Substitutions in a nanobody against Bacillus subtilis SpaI

The nanobody covered a patch of SpaI made of strands, a neighbouring helix and loops, where charged side chains lay among a few hydrophobic ones. All structures and outcomes described here were predicted by a model, and none was measured.

Target sequence: GSTMHFTDDNENDTSETMESLIDKGKLDQVVYDDQLYHLKEKVDEDKKGKVIGAIGQTFFVDGDGKRWSEEELKEPYISNNPDEIREKKPLRYGKVYSTNEDSDAKDEIIVEFNREYYRAVLIKNEKE

Starting nanobody: EVQLLESGGGLVQPGGSLRLSCAASGRTFSTISKAWFRQAPGKERELVSEIFSWGYIMYADSVKGRFTISRDNSKNTLYLQMNSLKPEDTAVYYCNAELRDGGIIDYYWGQGTLVTVSS

Structure prediction before any mutation:
């Protein structure tokens, strides 16, 4: 008889989203170009190379860990209600850069986060 | 491109008031937030207050109840009303604008205006 096999594995691609990472409290990780990166140390501006893309999203998180979108914050009830004024800290994900040493490698990138630059290292799927 | 110009700094006695202004010119349609930051000598720059395009406002704990951020969209001007000033409010105050264009975040800074609170 015939056997049908499906190869459906994009070994290094992730189905993770920025929203899910934030909801899980994994604020030291980002999704870029369908891949997961671990944010490491802050770096000086001279470590970045060329712009290679952007995450380009801003989220807000309150003291209880609840994530708020810009759309939710635009609602008049939220913006004008004292009980809903609880501080919501922005998580600003901006441009993504290559490193200044290897503009073509994707294992290490620079991510702009909250007005600062961070080195970010690709998280590879290691176990099958 | 956005250009930001602060004004209104000066010398004031403790307990006094000042109103800072930040005039913006250039492409302002995509402005997402405007903010006041300050930097005292020998200290790191810190957020004082931020207003988002949809009206959400944040204040640093040290200025809540004393400072009020506001804007006049018809003049593209951001304001900071500073009341009950204290010596620890002495700093250079900077205007900042956050713009988003096609998923790209750009930040623009003014040159700063000095506020000195001294008896």
């Amino acid at each position: 008889g015939s056997t049908m096999h499906f190869t459906d594995d994009n070994e290094n691609d992730t189905s993770e989203t920025m929203e899910s990472l934030i909801d899980k409290g994994k604020l030291d990780q980002v999704v870029y170009d369908d891949q997961l990166y671990h944010l490491k140390e802050k770096v000086d501006e001279d470590k970045k190379g060329k712009v290679i893309g952007a995450i380009g999203q801003t989220f807000f998180v309150d003291g209880d860990g609840k994530r708020w979108s810009e759309e939710e914050l635009k609602e008049p009830y939220i913006s004008n209600n004292p009980d809903e004024i609880r501080e919501k800290k922005p998580l600003r994900y901006g441009k993504v850069y290559s490193t200044n040493e290897d503009s073509d490698a994707k294992d290490e990138i620079i991510v702009e986060f909250n007005r600062e630059y961070y080195r970010a290292v690709l998280i590879k799927n290691e176990k099958e | 491109e956005v250009q930001l110009l602060e004004s209104g700094g000066g010398l004031v006695q403790p307990g006094g008031s000042l109103r800072l202004s930040c005039a913006a010119s250039g492409r302002t349609f995509s402005t997402i937030s405007k903010a006041w930051f300050r930097q005292a000598p020998g200290k790191e720059r810190e957020l004082v207050s931020e207003i988002f395009s949809w009206g959400y406002i944040m204040y640093a704990d040290s200025v809540k109840g004393r400072f009020t951020i506001s804007r006049d969209n018809s003049k593209n001007t951001l304001y900071l009303q500073m009341n009950s000033l204290k010596p620890e409010d002495t700093a250079v105050y900077y205007c900042n604008a956050e713009l988003r264009d096609g998923g790209i975040i750009d930040y623009y800074w003014g040159q700063g205006t000095l506020v000195t609170v001294s008896s």

Numbering runs sequentially along each chain, without an antibody scheme. At the start, the binder's CDR2 lay against the target's Phe60, Pro90 and helix residues Glu70, Leu73 and Lys74, while CDR3 ran across the strand from Arg92 to Lys95. Both loops reached the target's Arg92 and Arg115. Each mutant was compared with the parent sequence, meaning the best design up to that point.

When M58I was applied to CDR2, predicted binding went up, and the mutant became the parent sequence. Isoleucine packed against the target's Pro90, as methionine had, while the binder's Ile104 lost its packing on the target's Lys95. These contacts did not explain the gain.

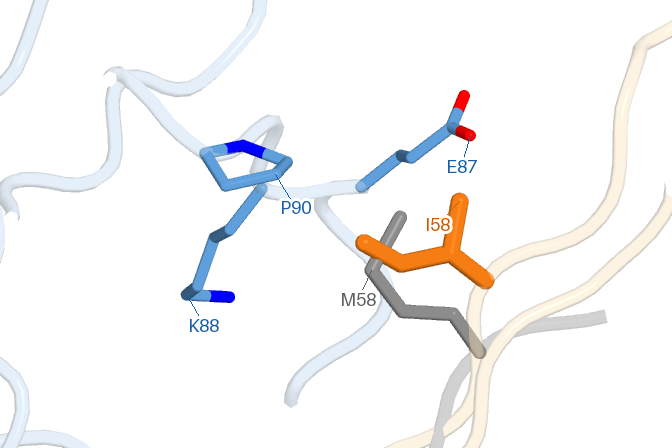
M58I beside the target's Glu87, Lys88 and Pro90, with the old side chain gray, the new one orange and target residues blue. In every panel, a dashed line is a polar contact in that particular model; the discussion ignores those that don't recur across predictions.

There was reason to expect that W54F, in CDR2, made binding weaker, and it was not kept. The smaller ring still met the target's Phe60, Glu70, Leu73 and Lys74. Elsewhere some contacts formed, but the binder lost salt bridges from Glu44 to the target's Lys42 and from Arg100 to its Glu70, along with Trp109's packing on its Arg115. Those losses may have outweighed the gains.

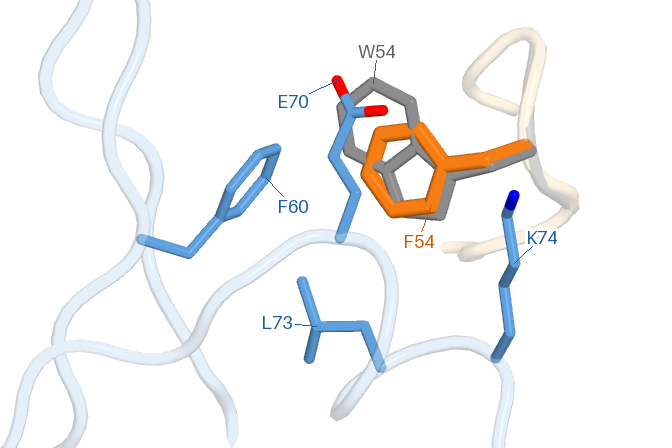
W54F among the target's Phe60, Glu70, Leu73 and Lys74, with the old binder laid onto the new pose.

With F52L, R100L and I104S installed, the nanobody was predicted to be a far inferior binder. The binder's Phe52 had packed on the target's Phe60 and Arg92, Arg100 had paired with its Glu70, and Ile104 had only grazed its Lys95. The mutant had no reliable placement, and no one substitution could be blamed.

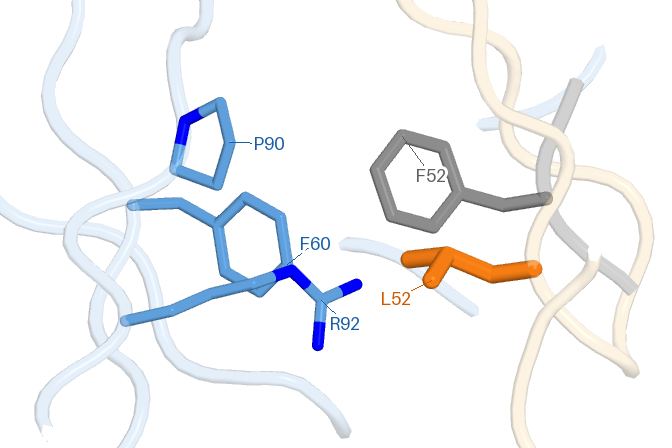
F52L with the target's Phe60, Pro90 and Arg92.

When F52G was applied alone, predicted binding fell sharply, leaving no convincing complex. Glycine removed the whole side chain that had lain against the target's Phe60 and Arg92. A phenyl ring suits both an aromatic neighbour and the flat face of an arginine, so its loss probably hollowed out the interface.

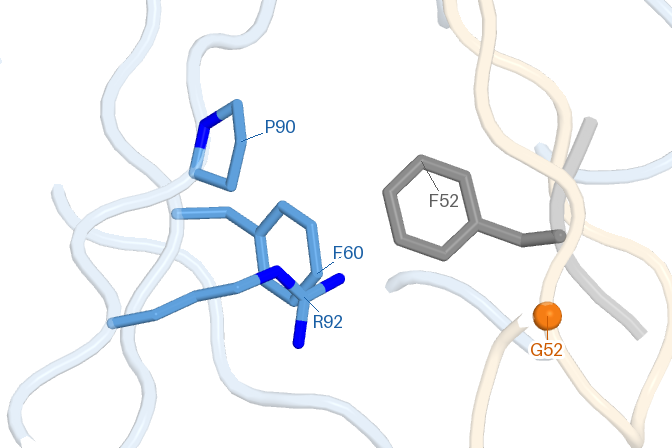
F52G with the target's Phe60, Pro90 and Arg92.

E50Q with W54E was expected to make binding much weaker, and the model could not settle on a pose. The binder's Glu50, in CDR2, had formed salt bridges with the target's Arg92 and Arg115. Glutamine removed that charge, while glutamate at 54 replaced a ring with an acid near the target's Phe60, Leu73 and Glu70. Either could have done the harm.

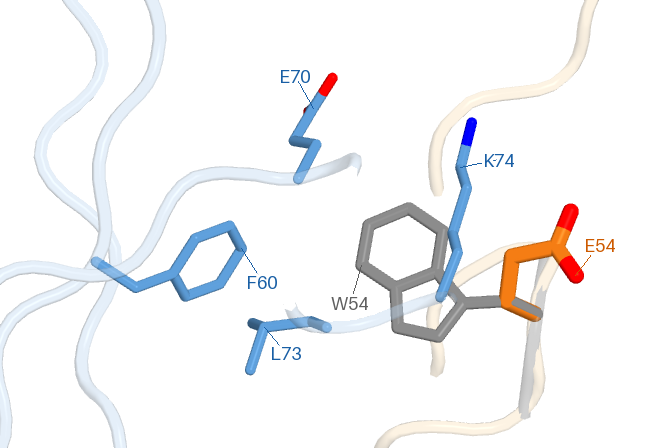
W54E near the target's Phe60, Glu70, Leu73 and Lys74, with the mutant laid onto the earlier pose.

Carrying I58L and I105F, the nanobody was modelled as a superior binder and became the parent sequence. Leu58 kept the target's Pro90 and also reached its Glu87. In CDR3, Ile105 had only brushed the strands, whereas Phe105 packed on the target's Gly56, Gln57, Arg92 and Gly94 and made a backbone hydrogen bond to its Lys95. Glycines leave a strand's surface open, which plausibly suited a flat ring, though the two substitutions were not separated.

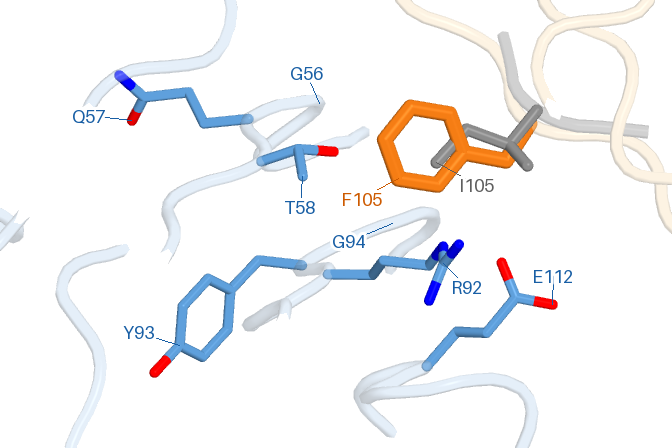
I105F over the target's Gly56, Gln57, Arg92 and Gly94.

When F52L, R100Q and G103F were applied, predicted binding dropped steeply, with no dependable pose. The binder's Phe52 had contacted the target's Phe60, Pro90 and Arg92, and Arg100 had bonded to its Thr58 and Glu70. Gly103, scarcely touching the target's Gly56, gained a bulky ring. Losing Phe52 was a likely contributor, but was not isolated here.

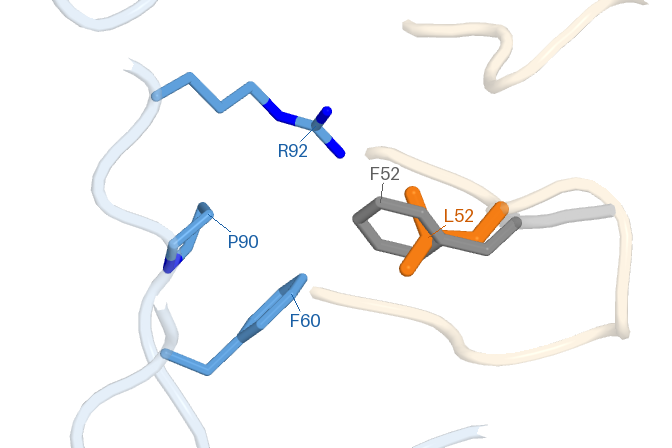
F52L beside the target's Phe60, Pro90 and Arg92.

There was reason to expect far weaker binding from S33Q, F52A and W54N, which gave no trustworthy complex. The binder's Ser33, in CDR1, had made only glancing contact with the target's Arg92 and Arg115. The other two substitutions stripped away two rings that packed on the target's Phe60, and alanine and asparagine probably could not cover that surface.

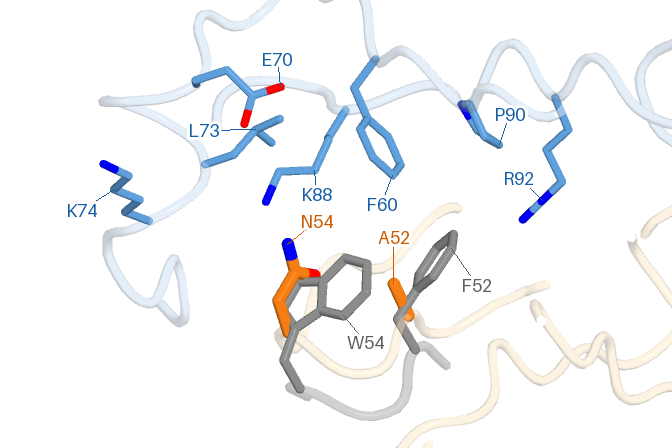
W54N and F52A near the target's Phe60, Leu73, Pro90 and Arg92.

With I32Y, K34R and W54F installed, the nanobody was a superior binder in the prediction, and all three entered the parent sequence. In CDR1, Ile32 had hardly reached the target's Glu70, but Tyr32 packed against it and hydrogen-bonded to it. Neither residue at 34 made steady target contact, and Phe54 kept the tryptophan's partners. The binder's Arg100 lost its salt bridge to Glu70, and Phe105 its packing on the target's Arg92. Since W54F alone had been unfavorable in an earlier parent, Tyr32 may have compensated by engaging Glu70, although it was never added alone.

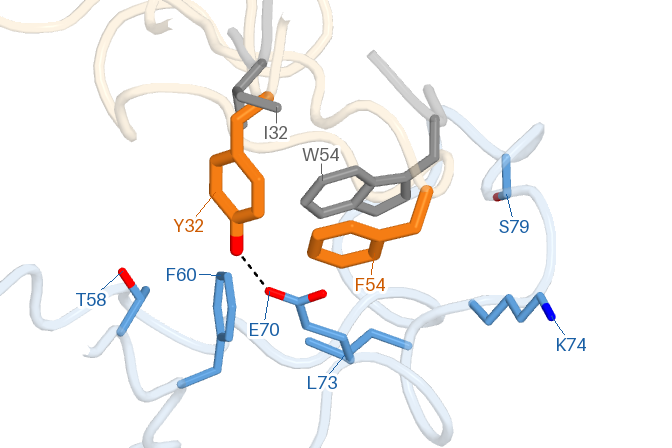
W54F and I32Y around the target's Phe60, Glu70, Leu73 and Lys74.

When Y32R and E50T were applied, computed binding went down greatly, and the pose became uncertain. Arginine might in principle have paired with the target's Glu70, as Tyr32 had, but threonine could not replace the salt bridges from the binder's Glu50 to the target's Arg92 and Arg115. The effect of Arg32 itself remained unknown.

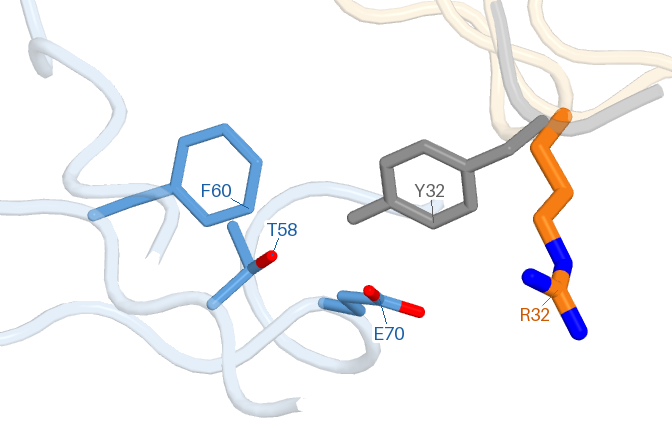
Y32R near the target's Thr58, Phe60 and Glu70, with the mutant laid onto the earlier pose.

F52Y with R100T was expected to weaken binding, and the parent stood. Tyr52 kept the target's Phe60 but lost its Pro90 and Arg92, perhaps because the hydroxyl fitted poorly. Thr100 gave up the hydrogen bond to the target's Thr58 and made no lasting contact, and the binder's Glu98 stopped packing on Arg92. Either substitution could have been responsible.

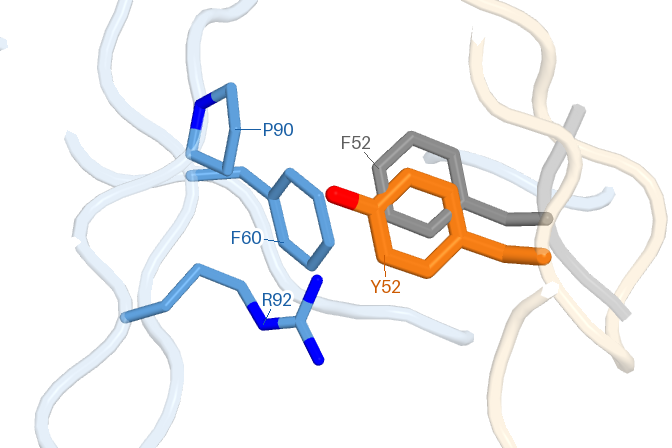
F52Y with the target's Phe60, Pro90 and Arg92.

With E50S alone installed, the nanobody was predicted to be a much poorer binder and could not be placed reliably. Serine is short and neutral, so it could not bridge the target's Arg92 and Arg115 as glutamate had. This suggested that losing Glu50 was enough to account for the earlier combinations that replaced it.

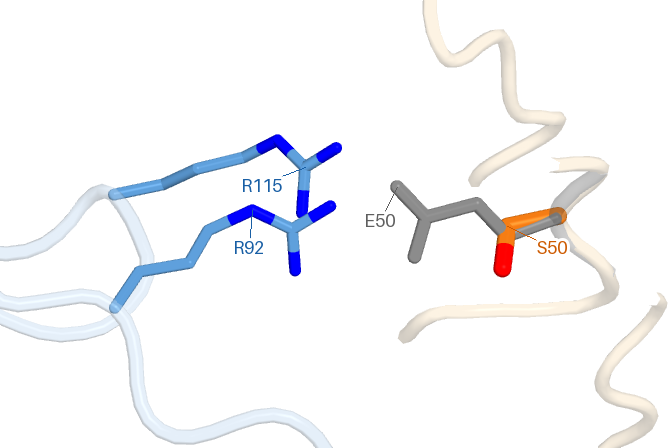
E50S facing the target's Arg92 and Arg115, with the mutant laid onto the earlier pose.

When E50K and F52E were applied, predicted binding plunged, and no credible pose emerged. Lysine put a positive charge where the binder had faced the target's Arg92 and Arg115, while glutamate removed the ring from its Phe60 and Pro90. An acid two positions along evidently did not rescue the pair.

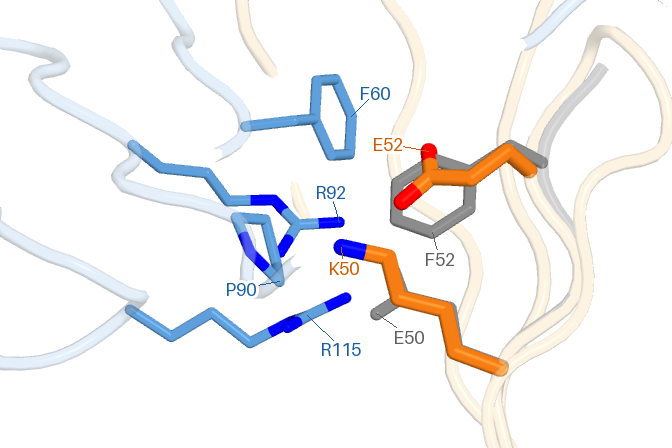
F52E and E50K near the target's Phe60, Pro90, Arg92 and Arg115, with the mutant laid onto the earlier pose.

There was reason to expect that S33L, Y56T and Y107I made binding much weaker, again without a well-defined complex. The binder's Tyr56 had packed on the target's Phe60, Leu73 and Lys88 and hydrogen-bonded to the Lys88 backbone, while Tyr107 had lain against its Glu112 and Arg115. Shorter side chains probably lacked that reach, though added bulk at 33, beside the target's arginines, may also have mattered.

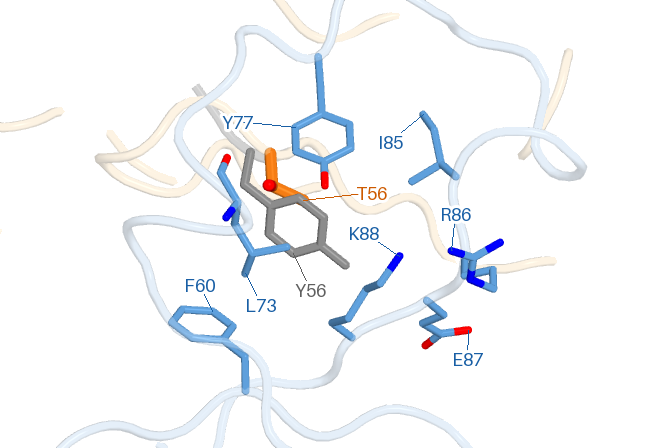
Y56T near the target's Phe60, Leu73 and Lys88, with the mutant laid onto the earlier pose.

With E98Q installed in CDR3, the nanobody was modelled as a far inferior binder, with no secure pose. Glu98 had both packed on the target's Arg92 and formed a salt bridge with it. Glutamine is nearly the same size but neutral, which pointed to the charge as the essential feature.

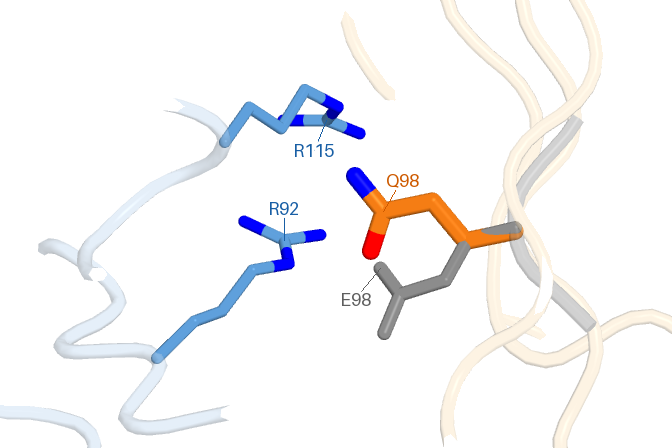
E98Q beside the target's Arg92 and Arg115, with the mutant laid onto the earlier pose.

When I57T, L58M and F105I were applied, predicted binding went down, and the parent was retained. Binder position 57 had no steady contact either way, and Met58 touched the target's Glu87 and Pro90 just as leucine had. Ile105 kept only the target's Gly94, losing Gly56, Gln57 and Tyr93, which made the missing ring the likeliest cause.

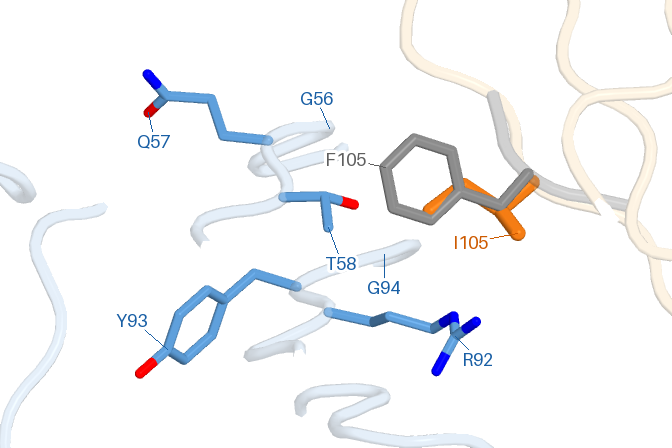
F105I over the target's Gly56, Gln57, Tyr93 and Gly94.

The best design overall differed from the start by I32Y, K34R, W54F, M58L and I105F. It was predicted to bind far better than the starting nanobody, with a confidently modelled interface.

Final nanobody: EVQLLESGGGLVQPGGSLRLSCAASGRTFSTYSRAWFRQAPGKERELVSEIFSFGYILYADSVKGRFTISRDNSKNTLYLQMNSLKPEDTAVYYCNAELRDGGIFDYYWGQGTLVTVSS

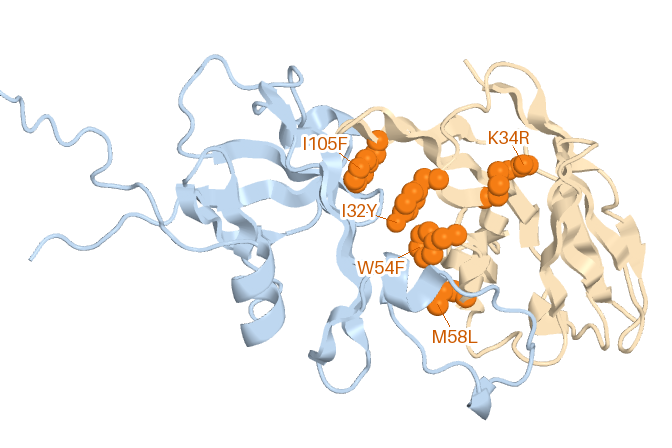
The final complex, with the target pale blue, the binder pale orange and side chains that differ from the start as orange spheres.

Above all, the predictions favored acids at binder positions 50 and 98, facing the target's Arg92 and, for Glu50, Arg115, together with phenylalanine at 52 against its Phe60, Pro90 and Arg92. Single substitutions supported each of these. With less certainty, they favored an aromatic at 54 against the helix, tyrosine at 32 for the target's Glu70, a branched hydrophobic residue at 58 on its Pro90, and a flat ring at 105 over its strand glycines. The binder's Tyr56, Arg100 and Tyr107 seemed worth keeping, though they were changed only in combinations. What the predictions disfavored most was neutralizing or reversing the acids and trading the interface rings for small or charged side chains.